# Nanobody design against the putative septation protein SpoVG

Target sequence: MEITEIRIHLRNEERLKAFATVTFDNTFVVHNMKIVNGNKGLIVCMPSRKIKDGTYKDIAHPITNEFRSKLENAVIKEYEKALKEQGSSAAAQKK

Starting nanobody (both chains are numbered sequentially): QVQLQESGGGLVQAGGSLRLSCAKSGRISYIYSVGWFRQAPGKEREFVAAITRSGFETNYADSVKGRFTILRDKGMNTAYLQMNSLEPEDTAVYYCAAYGIDDDSTEYETFWGQGTQVTVSS

Computed backbone of the complex, before any changes:
Amino acid sequence: MEITEIRIHLRNEERLKAFATVTFDNTFVVHNMKIVNGNKGLIVCMPSRKIKDGTYKDIAHPITNEFRSKLENAVIKEYEKALKEQGSSAAAQKK
Amino acid sequence: QVQLQESGGGLVQAGGSLRLSCAKSGRISYIYSVGWFRQAPGKEREFVAAITRSGFETNYADSVKGRFTILRDKGMNTAYLQMNSLEPEDTAVYYCAAYGIDDDSTEYETFWGQGTQVTVSS
Repeated sequence: MEITEIRIHLRNEERLKAFATVTFDNTFVVHNMKIVNGNKGLIVCMPSRKIKDGTYKDIAHPITNEFRSKLENAVIKEYEKALKEQGSSAAAQKK
Repeated sequence: QVQLQESGGGLVQAGGSLRLSCAKSGRISYIYSVGWFRQAPGKEREFVAAITRSGFETNYADSVKGRFTILRDKGMNTAYLQMNSLEPEDTAVYYCAAYGIDDDSTEYETFWGQGTQVTVSS
């Protein structure tokens, strides 16, 4: 399973850094992933829903630790790229 | 092999406060959410509060809104239930529950603690 597109929507808040949309094998998409600043670095959280007992479950998620790490690293890398491009665009404004 | 351990229960006067803690003590690959439930004598276990891994979604039973706050540690190793303005009807055994995956599973499981007694005297 290949990660084929990652779209980042920056929020730039203290804890919530961005939302992410990830496309797999050019055929399957997961929306509403979050990039969150944990105190020990960024974490990537899957979309979730509240269930009947009042608790939450992820509606899509990796089932292996290797793919979870692959996905998290790819999303964070794309977030850092988006952040860098935002800074470059701001710096390119007339001074 | 995930174990959850509650602590912080005890006897408190009406209007008082307690903070419950829930710590994992086993190997767990991933916790997706944490919740608190309670069971009073002769009653069914009822939902109290829940929080997502991101910390941005929370849910509270109507009976505790504004009085209880669910919190989690940054490392997902510990969750807390801050209970303020306690009333005698809050008397129950409080259970933490973690929804997650252990090292050997491909499916979500709910892991339960053993419970901690909270007694609110009038």

None of these binders has been made or assayed, and all structures and effects on binding are predictions.

## 1. S33I + F56L

The binder's Ser33, in CDR1, lies against target Tyr56 and hydrogen-bonds to its backbone. Phe56, in CDR2, covers target Arg15, Leu16 and Val36. The pair is expected to hurt badly, and the starting design remains the parent. No reliable complex emerges. Isoleucine lacks serine's hydroxyl and may crowd the target backbone, but this candidate cannot separate the two changes.

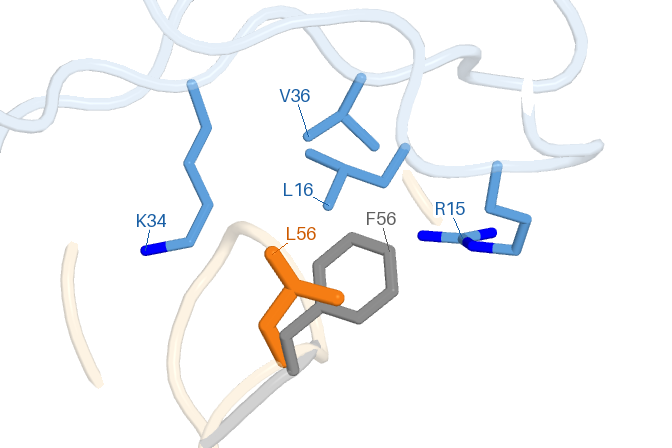
F56L overlaid on the parent's pose near target Arg15, Leu16, Lys34 and Val36, with the old side chain gray, the new one orange and target residues blue. Dashes in these pictures mark polar contacts in a single prediction; the discussion ignores those that don't recur across predictions.

## 2. T52W + E57Y

In the binder's CDR2, Thr52 and Glu57 both touch target Tyr56, and Glu57 forms a salt bridge with target Lys34. Replacing them is expected to hurt greatly. The model cannot place this candidate with confidence. Two large rings may not fit around the target tyrosine, and the charge pair is gone.

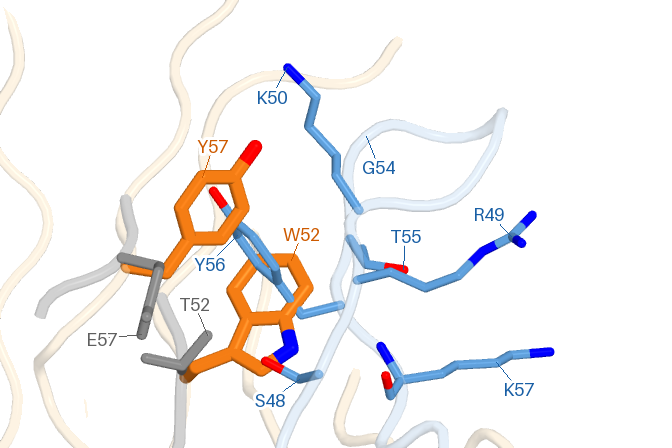
T52W + E57Y overlaid on the parent's pose near target Lys50, Tyr56 and Lys57.

## 3. S33D + N59F

Binder Ser33 bonds to the backbone of target Tyr56. Asn59, in CDR2, bonds to the backbone of target Gly54 and rests against its Lys50 and Tyr56. This candidate is expected to hurt severely, and its binding mode is unresolved. Phenylalanine cannot make asparagine's hydrogen bond, and aspartate may bury a charge where a neutral hydroxyl fits.

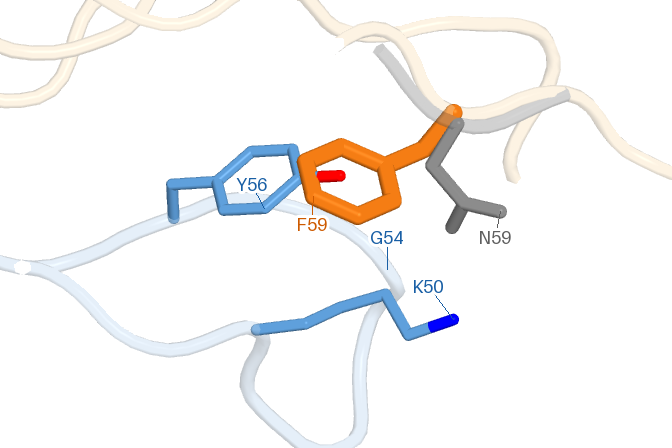
N59F overlaid on the parent's pose near target Lys50, Gly54 and Tyr56.

## 4. T106I + Y108L

In CDR3, binder Thr106 grazes target Ile63, while Tyr108 hydrogen-bonds to target Asp58 and lies against Asp58 and His61. Together the changes are expected to hurt a great deal. No dependable pose results. Losing the tyrosine's ring and hydroxyl is a plausible cause, though Ile106 may contribute.

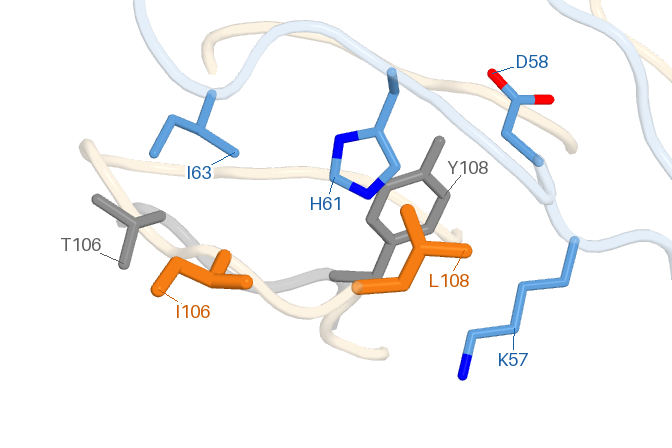
T106I + Y108L near target Asp58, His61 and Ile63.

## 5. S33R + T52L

Binder Ser33 and Thr52 both sit against target Tyr56, with the serine bonded to its backbone. Enlarging them is expected to hurt sharply, and the complex is again uncertain. Every pair so far that enlarges either residue fares poorly, suggesting little spare room around this tyrosine.

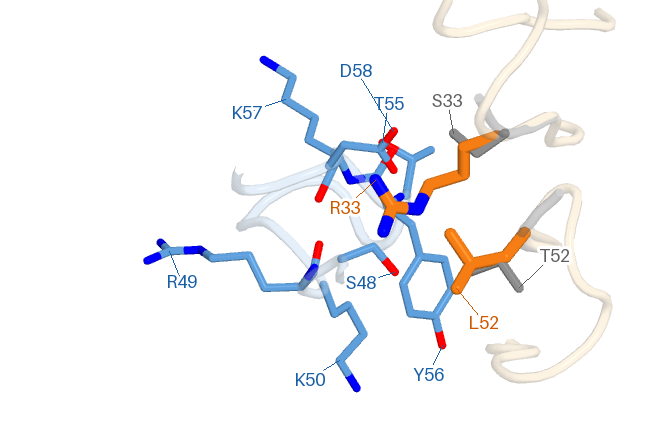
S33R + T52L overlaid on the parent's pose near target Thr55, Tyr56 and Lys57.

## 6. S29R + Y99K

The binder's Ser29, in CDR1, only brushes target Asn65, and Tyr99, in CDR3, leans on target Lys57. These changes are expected to help, and the candidate becomes the parent.

Arg29 hydrogen-bonds to target Asn65 and the Ile63 backbone, despite lying near the target's positively charged Arg68. Lys99 forms a salt bridge with target Asp53 and a hydrogen bond to target Thr55. Both long side chains appear to reach polar partners that the old ones miss, so either could account for the gain.

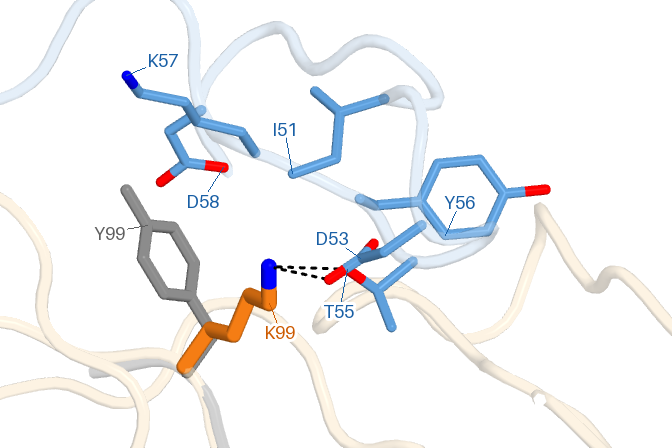
Y99K near target Asp53, Thr55 and Lys57.

## 7. Y32K + R53S

Binder Tyr32, in CDR1, spans target Tyr56, Lys57 and Asp58, and Arg53, in CDR2, rests on target Cys45. The result is expected to hurt heavily, with no credible pose. Lysine may be repelled by target Lys57, and serine may be too short to cover the cysteine.

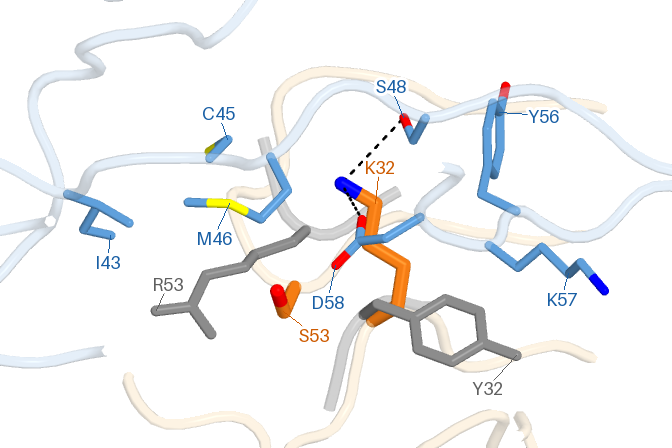
Y32K + R53S near target Cys45, Tyr56, Lys57 and Asp58.

## 8. G35S + F56L

Binder Gly35, in CDR1, has no consistent target contact, while Phe56 now touches target Arg15, Leu16, Lys34 and Val36. This combination is expected to help, and both changes carry forward.

Ser35 just reaches target Thr55, and Leu56 keeps contact with target Arg15 and Leu16. Binder Lys99 gains a bond to the target Tyr56 backbone. These shifts do not clearly explain the gain. Because Leu56 is tolerated here, S33I becomes the likelier problem in candidate 1, although the parents differ.

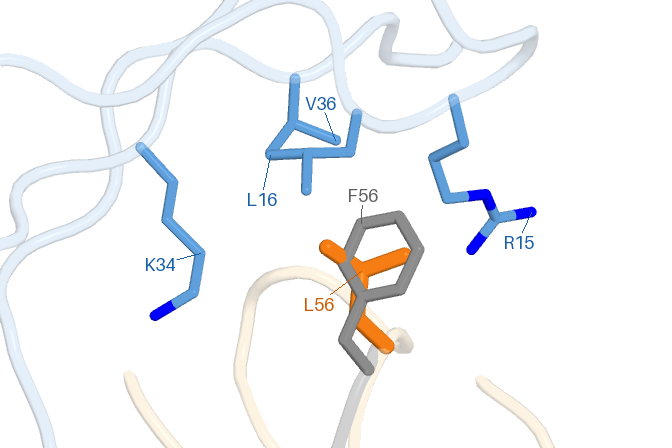
F56L near target Arg15, Leu16, Lys34 and Val36.

## 9. Y32G + I101Q

Binder Tyr32 lies against target Lys57 and Asp58. Ile101, in CDR3, makes only glancing contact with target His61, Pro62 and Arg68. The pair is expected to help greatly and gives the new parent.

Gly32 has no lasting contact, but Gln101 hydrogen-bonds to target Arg68 and the Ile63 backbone. Binder Tyr30 also bonds to Arg68, and Arg29 to target Asn65, while Lys99 loses its backbone bond. Glutamine's amide both donates and accepts hydrogen bonds, which probably suits this polar patch. Removing the Tyr32 ring may also let the loops settle.

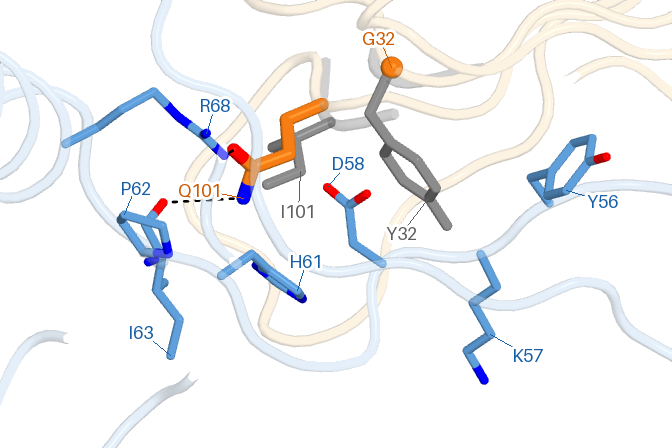
Y32G + I101Q near target Lys57, Asp58, Ile63 and Arg68.

## 10. L56F + S105F

Binder Leu56 touches target Arg15, Leu16 and Lys34, and Ser105, in CDR3, skims target Ile63. Two phenylalanines here are expected to hurt, so the parent stays.

Phe56 trades target Lys34 for Val36, and Phe105 makes little contact. Binder Arg29 loses its bonds to target Ile63 and Asn65, and Thr106 loses its backbone bond to target His61. The ring at 105 may disturb these neighbors.

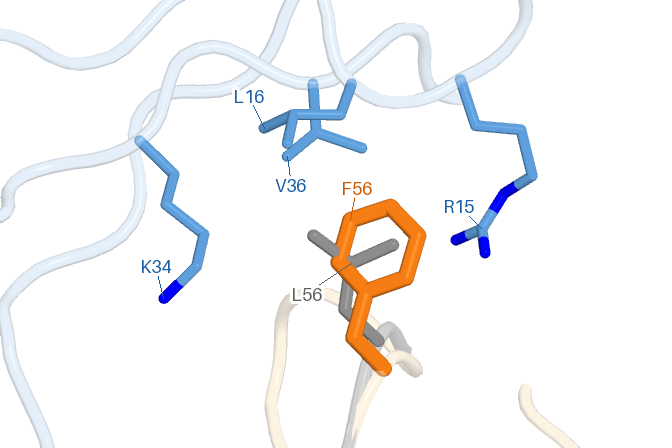
L56F near target Arg15, Leu16, Lys34 and Val36.

## 11. L56R + T58L

In CDR2, binder Leu56 sits against target Arg15, Leu16 and Lys34, while the Thr58 backbone bonds to target Tyr56. This candidate is expected to hurt badly, and no trustworthy complex is found. Arginine would face two positive target residues, a likely source of repulsion, and Leu58 may shift the binder's backbone.

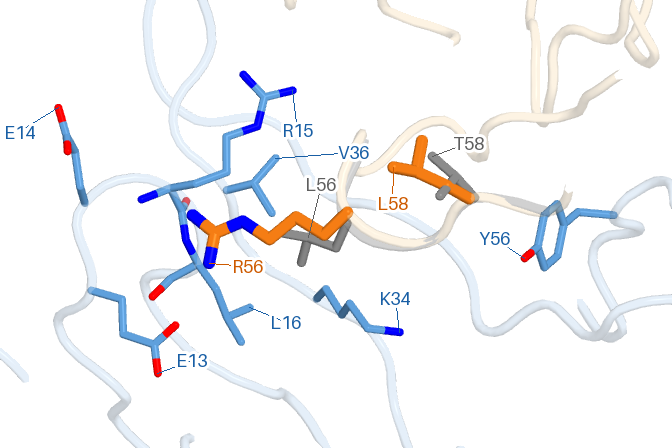
L56R + T58L overlaid on the parent's pose near target Arg15, Leu16, Lys34 and Tyr56.

## 12. R53Y + Q101L

Binder Arg53 contacts target Cys45, and Gln101 bonds to target Arg68 and the Ile63 backbone. Swapping both is expected to hurt.

Tyr53 keeps target Cys45 and adds Ile43, which binder Met76 no longer touches. Leu101 rests against target Ile63 but forms neither hydrogen bond, and binder Tyr30 loses its bond to target Arg68. Nonpolar contact seems a poor substitute for this network.

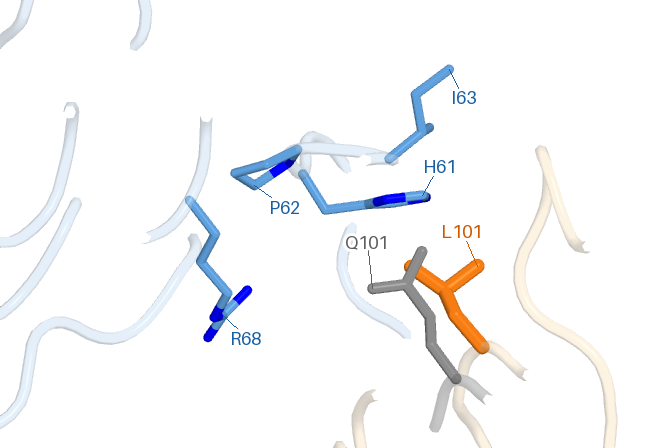
Q101L near target His61, Pro62, Ile63 and Arg68.

## 13. S54I + D104E

Binder Ser54, in CDR2, touches target Cys45 and bonds through its backbone to target Arg15. Asp104, in CDR3, meets target Thr64. The changes are expected to hurt severely, leaving the pose undetermined. Branched isoleucine might distort the CDR2 turn, but the longer acid at 104 could also be responsible.

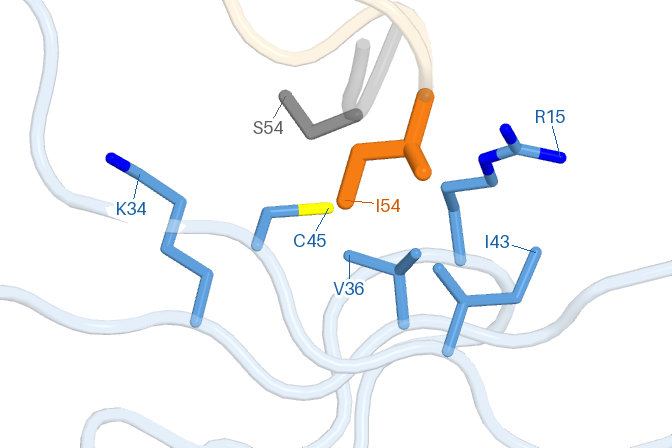
S54I overlaid on the parent's pose near target Arg15, Val36 and Cys45.

## 14. I51H + S54E

In CDR2, binder Ile51 has marginal contact with target Tyr56, and Ser54 engages target Arg15 and Cys45. This pair is expected to hurt.

His51 stays marginal. Glu54 keeps serine's contacts and adds target Val36 and a salt bridge to target Lys34, which binder Leu56 stops touching. The contacts do not explain the decline. Position 51 usually faces the nanobody core, where histidine may fit poorly.

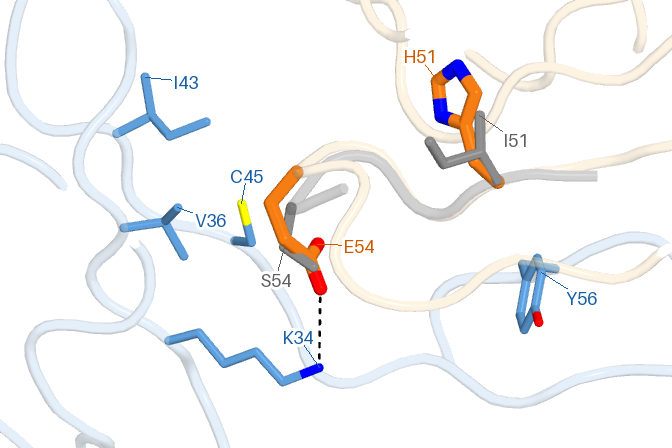
I51H + S54E near target Lys34, Val36, Cys45 and Tyr56.

## 15. L56G + K99L

Binder Leu56 covers target Arg15, Leu16 and Lys34, and Lys99 hydrogen-bonds to target Thr55. Changing them is expected to hurt by a wide margin.

Gly56 leaves its patch uncovered, and Leu99 touches target Lys57 instead of bonding to Thr55. Binder Tyr30 switches its bond from target Arg68 to Asp58, while Asp104 and Thr106 lose contacts. Weakening two sites at once probably loosens the whole interface.

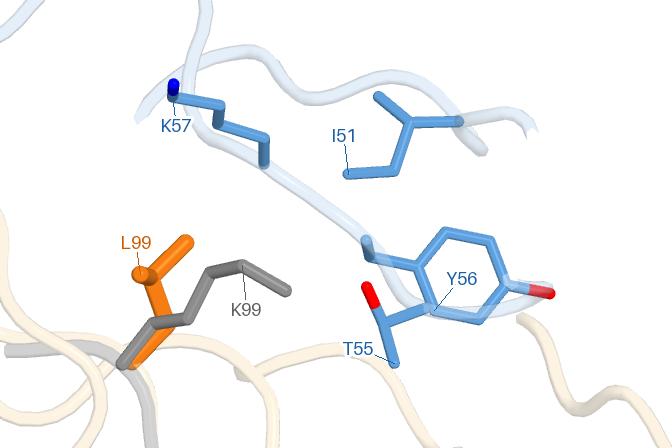
K99L near target Ile51, Thr55, Tyr56 and Lys57.

## 16. S54Y + Q101W

Binder Ser54 meets target Arg15 and Cys45, while Gln101 links target Ile63 and Arg68. Aromatic residues at these positions are expected to hurt greatly.

Tyr54 keeps serine's contacts and adds target Lys34 and Val36. Trp101 lies against target His61 and Arg68 without glutamine's bonds, and binder Arg29, Tyr30 and Thr106 each lose a hydrogen bond to this region. The bulky indole probably disrupts the polar network.

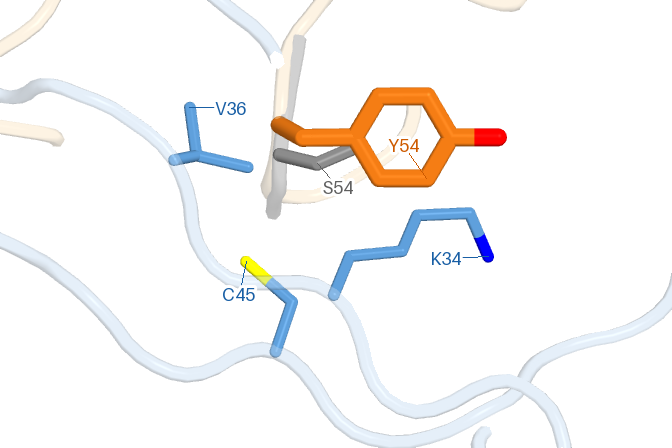
S54Y near target Lys34, Val36 and Cys45.

## 17. R29S + Q101L

Binder Arg29 and Gln101 both bond to the target Ile63 backbone, and to target Asn65 and Arg68 respectively. Replacing the two is expected to hurt, and the parent is retained.

Ser29 and Leu101 only graze the target. As in every candidate that replaces Gln101, binder Tyr30 loses its bond to target Arg68, suggesting that glutamine helps organize this site.

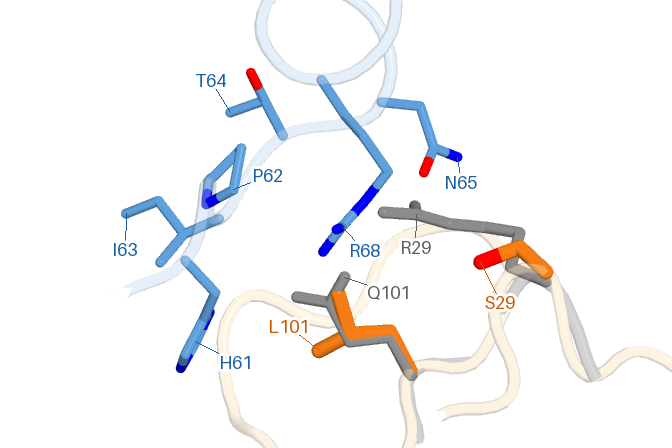
R29S + Q101L near target Ile63, Asn65 and Arg68.

## What the predictions favor

Candidate 9 is the best design, carrying S29R + Y32G + G35S + F56L + Y99K + I101Q. It has a confidently modelled interface and is predicted to bind far better than the starting nanobody.

Final sequence: QVQLQESGGGLVQAGGSLRLSCAKSGRIRYIGSVSWFRQAPGKEREFVAAITRSGLETNYADSVKGRFTILRDKGMNTAYLQMNSLEPEDTAVYYCAAKGQDDDSTEYETFWGQGTQVTVSS

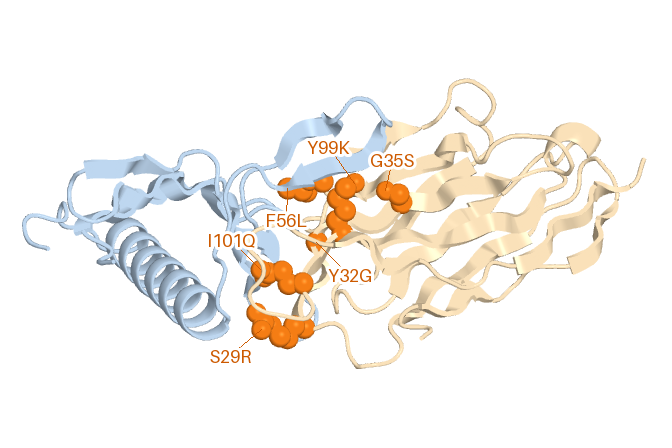
The final complex, with the target pale blue, the binder pale orange and side chains that differ from the start as orange spheres.

Changes come in pairs throughout, so preferences at single positions are inferences. Around target Tyr56, the predictions favor compact binder residues, Ser33 and Thr52, together with Glu57, Thr58 and Asn59. Binder Lys99 supplies a long hydrogen-bond donor for neighboring target Thr55.

From target Asp58 to Arg68, they favor hydrogen-bonding side chains: Arg29, Tyr30, Gln101 and Tyr108 on the binder. Near target Arg15, Leu16 and Cys45, they favor a moderate hydrophobic residue at binder position 56, a small Ser54 and a long Arg53.

The predictions argue against crowding target Tyr56, putting glycine or a positive charge at binder position 56, and replacing Gln101 with a hydrophobic residue. Extra contacts from a larger side chain are not enough, especially when established hydrogen bonds are lost.